# Mutating a helical minibinder against RadC

The target was the DNA repair protein RadC from Erysipelotrichia, and the sequence used may represent only one domain of it.

Target sequence: MGKINELDPFDKPREKAKRFGIDRLKDEELLALIINSGTVGHSSLDIARDIMYEVHYLDGLLNQPYQYFKRFKGLKTTNALKLAAVMEIAKRIHHKQQLVYEKEVLVSTESLFKRYQMFLGSLKQEVLIVIILDKSKQIIHETTLYKGNSNTLSVDYREILRLLLLYNGHYFYLIHNHPQASLSPSKADIKFTKNLKEKSEHIGIKLLDHIIVCLRGYYSFFHDCTFIEEGNFEMNNKNC

The binder was a 74-residue miniprotein with three helices.

Starting sequence: SEREREQARMKQRVLELQQQAVAATNRADRDRALREYRRVLEEIQRKFPGSKFERMVERHFRLLLQLVAQQERQ

Computed backbone of the complex, before any changes:
């Protein structure tokens, strides 16, 4: 038995996206927006459901030629090309991200310092980078979180947890700078790190380290040590 | 060497443009800094293709784009 032919305005994909955001749409609702209109007796949402019933996941569409889409009732060349174009765009974005996150033999505190030293060390604003890793400890996502002109890190730990879950992270690193190039953690940094470490472990995701970075070196929270590049000096901190 | 000096010069340019983009108080100035950054990155890609330097600068540009996008939301 099919569904009711007429949808409540809140159930229409376009209206749902406008009211609640496009990120709230189901996979078939996103496809329906791209298709835009169906045929007599077979709506764009009906067509999208037909597609999802066959492939089960959007991933099943990534490598399909446009002719594949024409197998579905109501899809002709124009909509088939639109769907194929969206899938090609997604494939190109995914491929580009994999090249950027080229696999490394070992991701470590030192390798991450070298990776972000120039970017973070040159900023006058406090910025936090979250590095998300899979269970093989390979980088799968990196995100910057801007804090503004305060020396106090006020990033909402819930946003970090959301990102960890969104990307199916198993491990993560935190990396941030201090605008005055201090490598000493503040009380706020320490509290935030402890709280986030505890919260993430409750959902099975482990924080591997938190580092403060500047152009001359870094501080590691979990090793409680400071690395200073050749020719620089830092009193009162043990070297890494 | 002259090659190392050129990389250092280009590195300094992108660091300056990075700070200009983050510090901008209006969209026009920010977009101008981002366009100039991209031009420098394209020059790096021509002169040092496949190098660690090129990959680092491209990675930093993507992080910069994320950062300025977050600023717009706030």

The site combined a target helix carrying R115, Y116, M118, F119 and S122, the loop from L123 to Q125, and strand residues V127 and E142 to Y146. The starting binder met this surface with helices 1 and 3. Every gain, loss or lack of change described here, like every structure, was computed rather than measured. Each variant was made from and compared with the baseline, the best design at that point.

## 1. R59M, R62I, Q70L

The variant carrying R59M, R62I and Q70L in helix 3 was predicted to bind more weakly. Binder R59 had rested against target R115 and E142, binder R62 against target V100, and binder Q70 had hydrogen-bonded to the backbone of target Y146. A leucine side chain cannot make that bond, which may have contributed, but the variant could not be placed reliably enough to read its contacts.

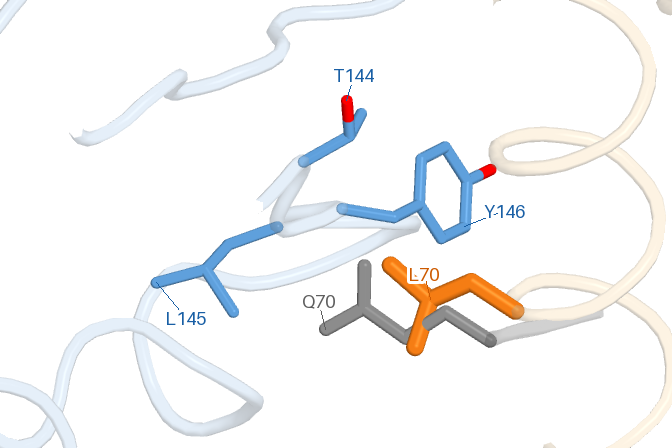
Q70L beside target T144, L145 and Y146, with the old side chain in gray, the new one in orange and target residues in blue. Throughout, dashed lines are the polar contacts of just the one model drawn; the discussion ignores those that don't recur across predictions.

## 2. K11E, L63F

Together, K11E and L63F were predicted to be harmful. Binder K11, in helix 1, had touched target M118, while binder L63, in helix 3, sat among target Y116, F119, E142 and T144. A rigid phenyl ring may have been too bulky for that space. No dependable model of the complex emerged, and the charge reversal could also have been responsible.

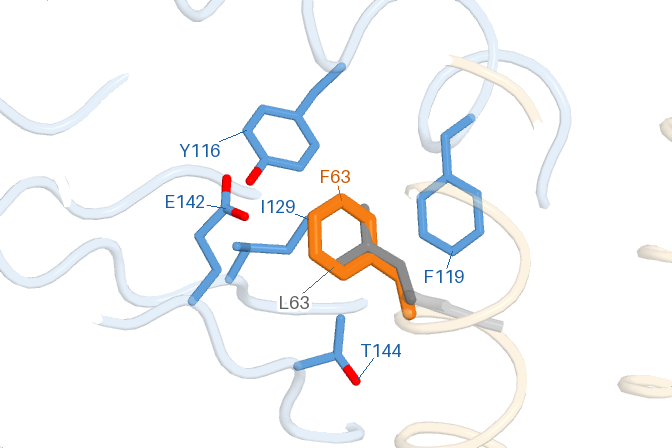
L63F among target Y116, F119, I129, E142 and T144.

## 3. Q18W, Q19F, R59G

With Q18W, Q19F and R59G, the design was predicted to bind much more weakly. The helix 1 glutamines Q18 and Q19 had hydrogen-bonded to the target backbone at F119 and K124, respectively. Large aromatic rings probably could not reproduce those bonds, and glycine tends to destabilize a helix. The variant's position on the target was too uncertain to check either explanation.

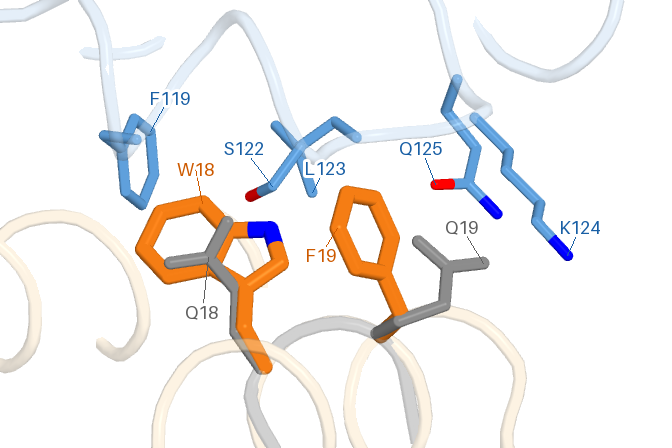
Q18W and Q19F overlaid on the baseline pose, near target F119 and S122 to Q125.

## 4. L15F, Q18H, Q70F

The combination of L15F, Q18H and Q70F was predicted to be very harmful. In helix 1, L15 had fitted against target M118 and S122, with Q18 a turn away against target F119 and L123. All the mutations put rings where more flexible side chains had met the target. Poor fit was a plausible cause, although the new contacts could not be established.

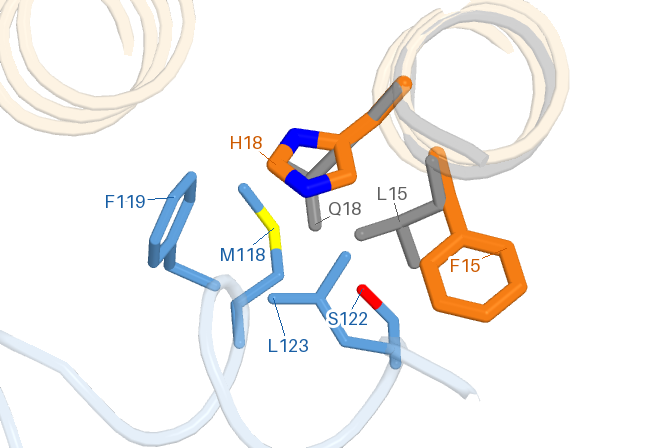
Q18H and L15F overlaid on the baseline pose, with target M118, F119, S122 and L123.

## 5. R59E, Q70M

R59E and Q70M gave a variant predicted to bind more weakly, without a well-defined binding mode. Binder R59 had lain close to the similarly charged target R115, so glutamate might have seemed a better partner. However, the arginine also touched target E142, which could repel glutamate. Methionine at binder position 70 also lacked the amide that had bonded to the backbone of target Y146.

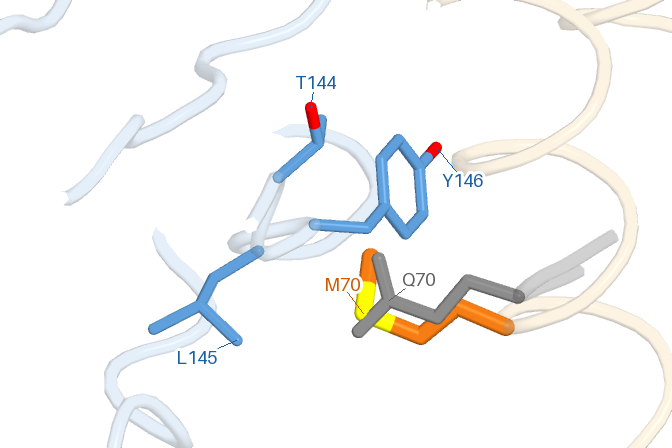
Q70M beside target T144, L145 and Y146.

## 6. H60Y, L67V, Q71R

The helix 3 variant H60Y, L67V, Q71R was predicted to bind much more tightly and became the baseline. Binder Y60 kept histidine's contacts with target M118 and F119 and its hydrogen bond to the backbone of target R115. Binder L67 had touched target V127 and Y146, whereas the smaller valine also met target F119 and T144. Binder R71 lay against target Y146, which glutamine had only grazed.

Elsewhere, binder Q66 settled against target T144, while binder K11 left target M118 and binder Q18 lost its bond to target S122. Closer seating of helix 3 on the strands may have explained the gain, but no single mutation could be credited.

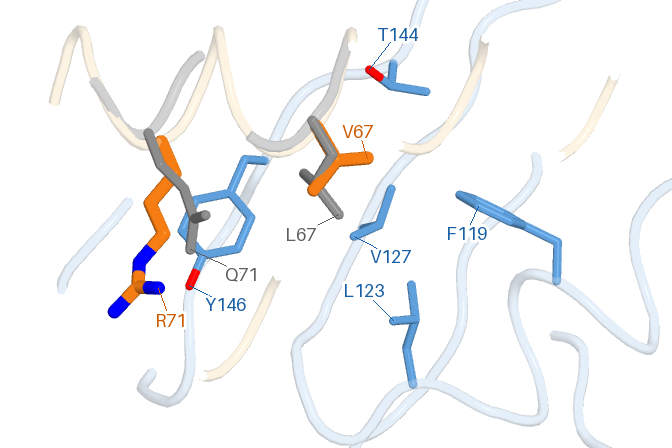
L67V and Q71R with target F119, L123, V127, T144 and Y146.

## 7. L15A, Q18E

Pairing L15A with Q18E was predicted to be very harmful. Alanine removed most of the side chain that had covered target M118 and S122. Glutamate resembles glutamine in shape, but when charged it cannot donate a hydrogen bond, as binder Q18 probably did to the backbone of target F119. Either loss could have mattered, and there was no trustworthy complex to distinguish them.

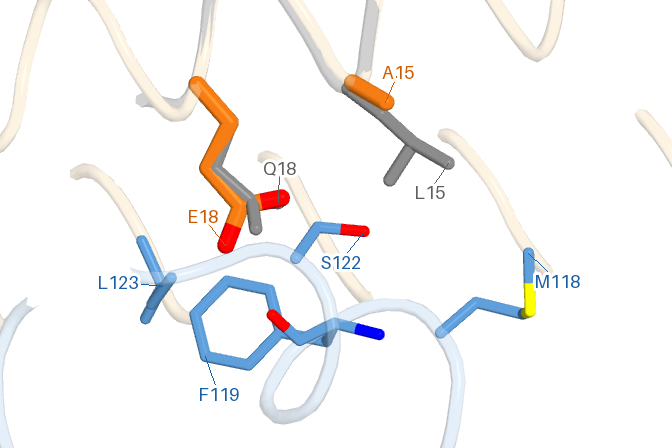
Q18E and L15A overlaid on the baseline pose, near target M118, F119, S122 and L123.

## 8. M56E, Q70D

M56E and Q70D, both in helix 3, were predicted to be helpful and were carried forward. Binder position 56 had no persistent target contact in either design. In the baseline, binder Q70 lay against target L145 and Y146 but no longer showed its original hydrogen bond. Aspartate bonded to the backbone of target Y146, suggesting that a short hydrogen-bond acceptor suited this strand. Binder R59 also gained a bond to the backbone of target R115, while binder V67 lost touch with target Y146.

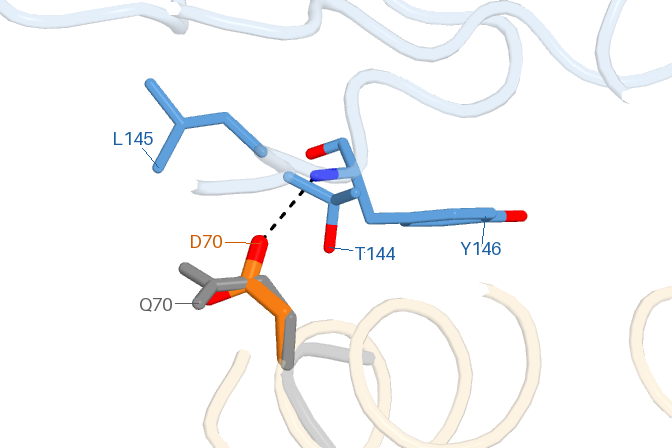
Q70D near target T144, L145 and Y146, with the old binder overlaid on the new pose.

## 9. L34N, R71S

The L34N, R71S variant was predicted to bind much more weakly and could not be positioned with confidence. Serine was probably too short to replace binder R71 against target Y146. Binder L34, in helix 2, had only brushed target H56, so any harm from asparagine there may have arisen within the binder's own fold.

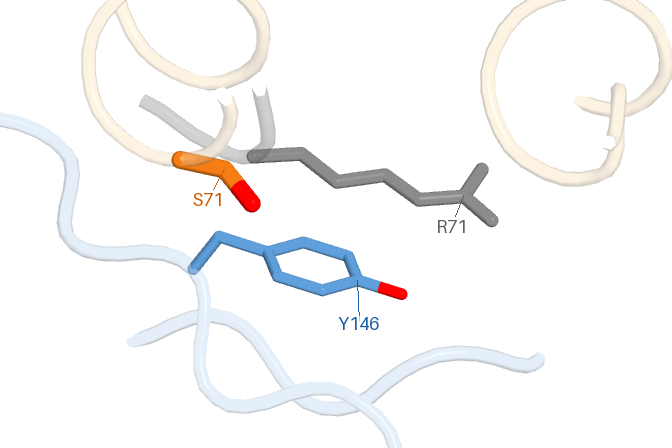
R71S overlaid on the baseline pose beside target Y146.

## 10. L15R, Q66M

L15R combined with Q66M was predicted to be very harmful. Binder R15 still touched target M118 and S122, but the neighboring Q18 lost its bond to the backbone of target F119 and its contact with target L123. In helix 3, M66 lay against target E142 and T144 and bonded to the latter through its own backbone, while glutamine's side-chain bonds to that threonine disappeared. A new contact between binder V22 and target Y146 apparently did not offset these losses.

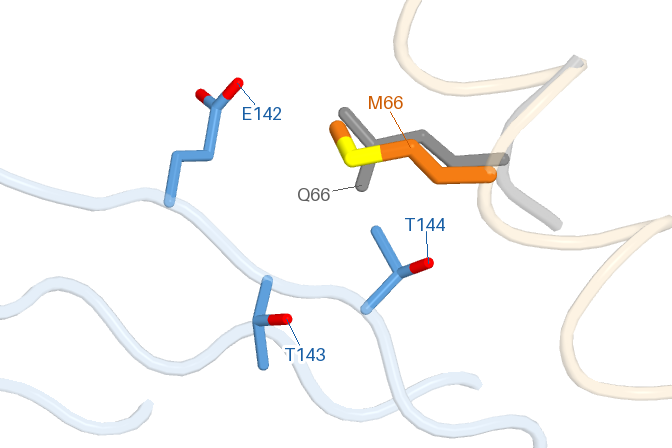
Q66M beside target E142, T143 and T144.

## 11. Q66R, Q74F

With Q66R and Q74F, the binder was predicted to bind more weakly. Binder R66 stayed against target T144 but hydrogen-bonded to target T143 instead. At the binder's C-terminus, Q74 had bonded to the backbone of target Y146, whereas phenylalanine found no lasting partner. The binder shifted, and its D70 also lost its bond to that backbone, suggesting a looser hold along the strand.

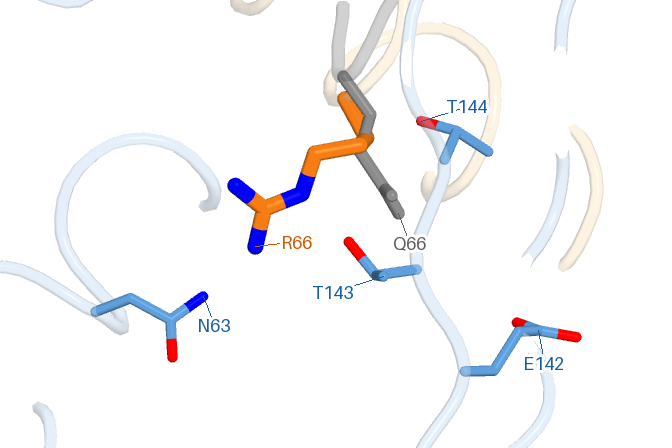
Q66R with target N63, E142, T143 and T144.

## 12. V22T, Q66M, Q74M

The set V22T, Q66M and Q74M was predicted to be very harmful. In helix 1, V22 had nestled against target L123 and Q125, which the more polar threonine scarcely reached. Binder M66 touched target T143 and T144, and binder M74 touched target Y146, but neither kept the glutamine hydrogen bonds.

As the binder moved, its D70 gained a bond to target T144, its L15 left target S122, and its Q19 lost bonds to target K124 and Q125. Nonpolar contact seemed a poor substitute for the original polar network.

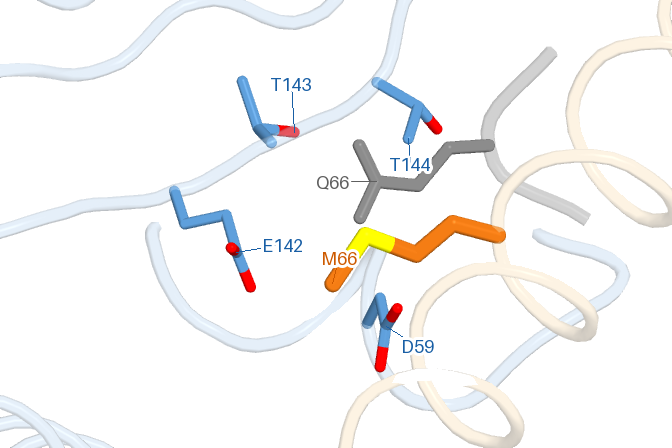
Q66M with target D59, E142, T143 and T144.

## 13. L65R, R71E

The helix 3 mutations L65R and R71E produced a variant predicted to bind much more weakly. Binder position 65 remained peripheral, skimming target D59 instead of target V55, H56 and Y57. Binder E71 still touched target Y146, but in the shifted complex binder V67 lost target F119 and binder D70 lost target Y146 entirely. Displacement of helix 3 may have outweighed a new salt bridge between binder R62 and target E142.

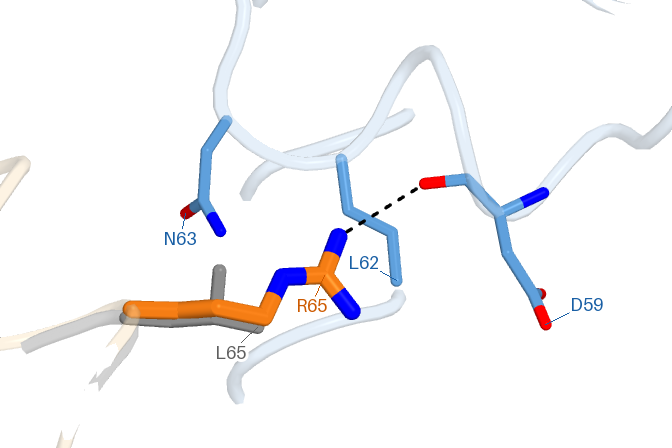
L65R near target D59, L62 and N63, with the old binder overlaid on the new pose.

## 14. R59A, F61M

Introducing R59A and F61M into helix 3 was predicted to be very harmful. Binder R59 had lain along target R115 and bonded to its backbone, and binder F61 had touched target Y57. Neither replacement held a consistent contact, and the binder changed position. The arginine's interactions may have been worth more than relief from the nearby like charge.

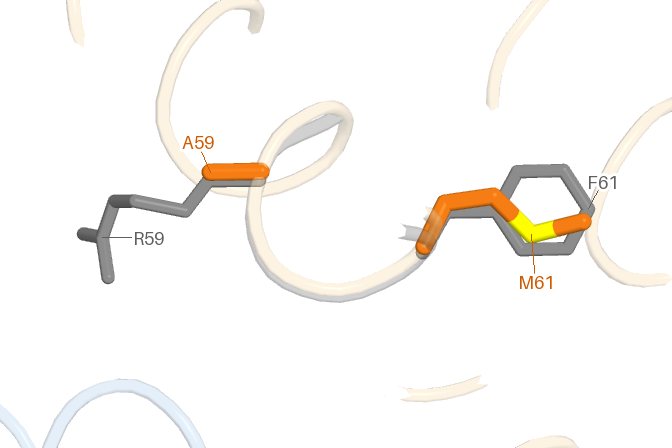
R59A and F61M, with the old binder overlaid on the new pose and no target residue close enough to draw.

## 15. R27E, F61L

R27E and F61L were predicted to be harmless but brought no clear gain, so the baseline stayed. The helix 2 mutation R27E removed a positive charge near target R71 without forming a stable contact. Binder L61 lost phenylalanine's contact with target Y57, while binder L63 gained contact with target T144 and binder Q66 bonded to the backbone of target E142. The ring at position 61 thus appeared dispensable, pointing tentatively to R59A as the main problem in variant 14.

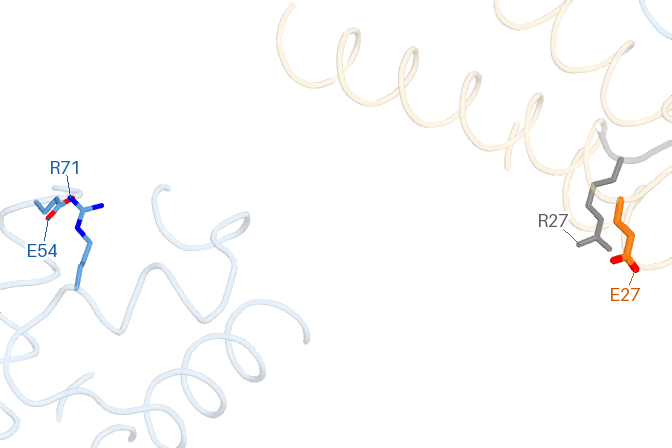
R27E near target E54 and R71.

## 16. K11L, E58A

The K11L, E58A variant was predicted to bind more tightly and became the baseline. Leucine in helix 1 made only glancing contact with target M118, where lysine had rested, and alanine in helix 3 lost glutamate's faint contact with target Y57. These local changes did not explain the gain. It may have come from a shift that let binder R62 form a salt bridge with target E142, despite also approaching target R115. That bridge had appeared in variant 13 too, so it was not sufficient alone.

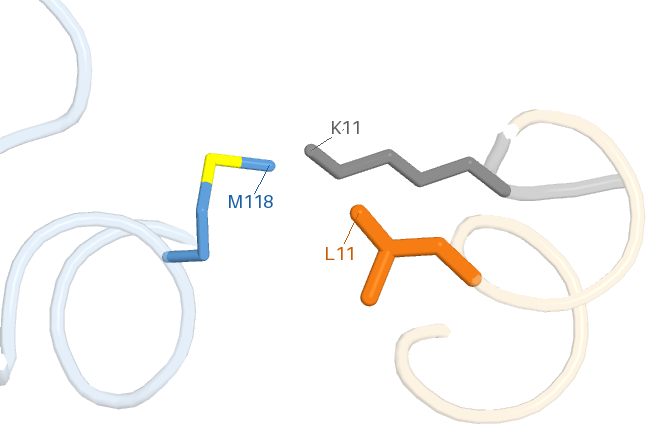
K11L beside target M118.

## 17. Q45R, Y60D

Q45R together with Y60D was predicted to be very harmful. Binder R45, in helix 2, gained only a marginal contact with target Y57. Binder Y60 had covered target M118 and F119, but aspartate reached only the latter. The binder moved, and its Q66 lost a hydrogen bond to target T144. Placing a small charged group against those hydrophobic side chains was the likelier cause.

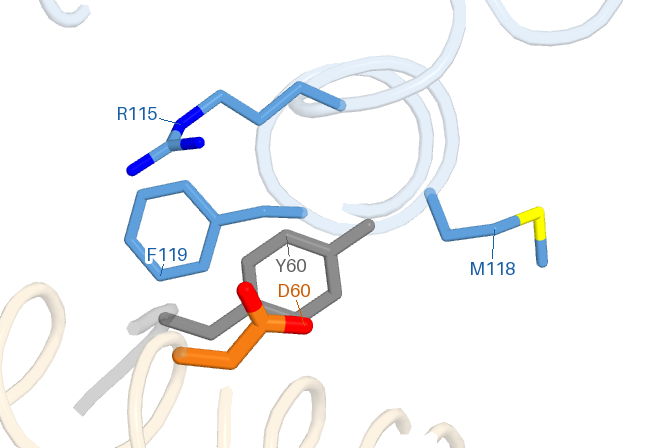
Y60D with target R115, M118 and F119.

## 18. L15H, G50V, R71I

With L15H, G50V and R71I, the design was predicted to bind much more weakly, and its placement was unresolved. Histidine may have suited target M118 and S122 less well than leucine, and isoleucine lacked arginine's reach toward target Y146. Binder G50 had no regular target contact, but valine could have strained the loop in which it sat.

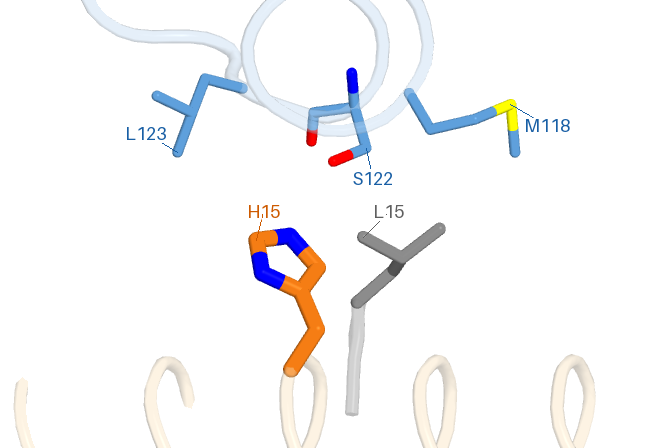
L15H overlaid on the baseline pose, near target M118, S122 and L123.

## The final design

Variant 16 was the best overall and was predicted to bind much more tightly than the start. It carried K11L, M56E, E58A, H60Y, L67V, Q70D and Q71R.

Final sequence: SEREREQARMLQRVLELQQQAVAATNRADRDRALREYRRVLEEIQRKFPGSKFEREVARYFRLLLQVVADRERQ

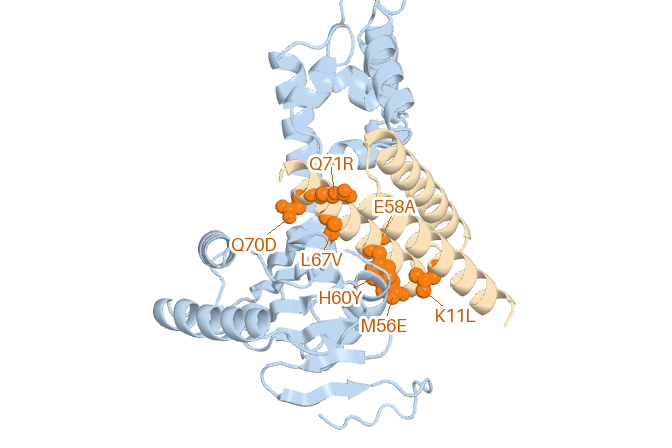
The final complex, with the target in pale blue, the binder in pale orange and side chains that differ from the start as orange spheres.

## What the predictions favored

The predictions favored a hydrophobic center on the binder: L15 and Y60 against target M118, Y60, L63 and V67 around target F119, and V22 against target L123. Polar side chains bordered it. Binder Q18 and Q19 bonded to the target backbone at F119 and K124, while binder Q66, D70 and Q74 followed the target strand at T144 and Y146.

Long arginine side chains were favored at binder position 71, against target Y146, and at position 59, beside target R115 despite the like charge. In the final model, binder R38, R59 and R62 formed salt bridges with target D59, E102 and E142, respectively.

Because mutations always came in groups, preferences at single positions remained inferences. On the binder, the predictions argued against replacing L15, R59 or R71, enlarging L63, putting an acid at position 60, or exchanging the hydrogen-bonding residues for aromatic or other nonpolar ones. They favored modest aliphatic side chains and a tyrosine at the center, with amides and a short acid to meet the target's exposed backbone.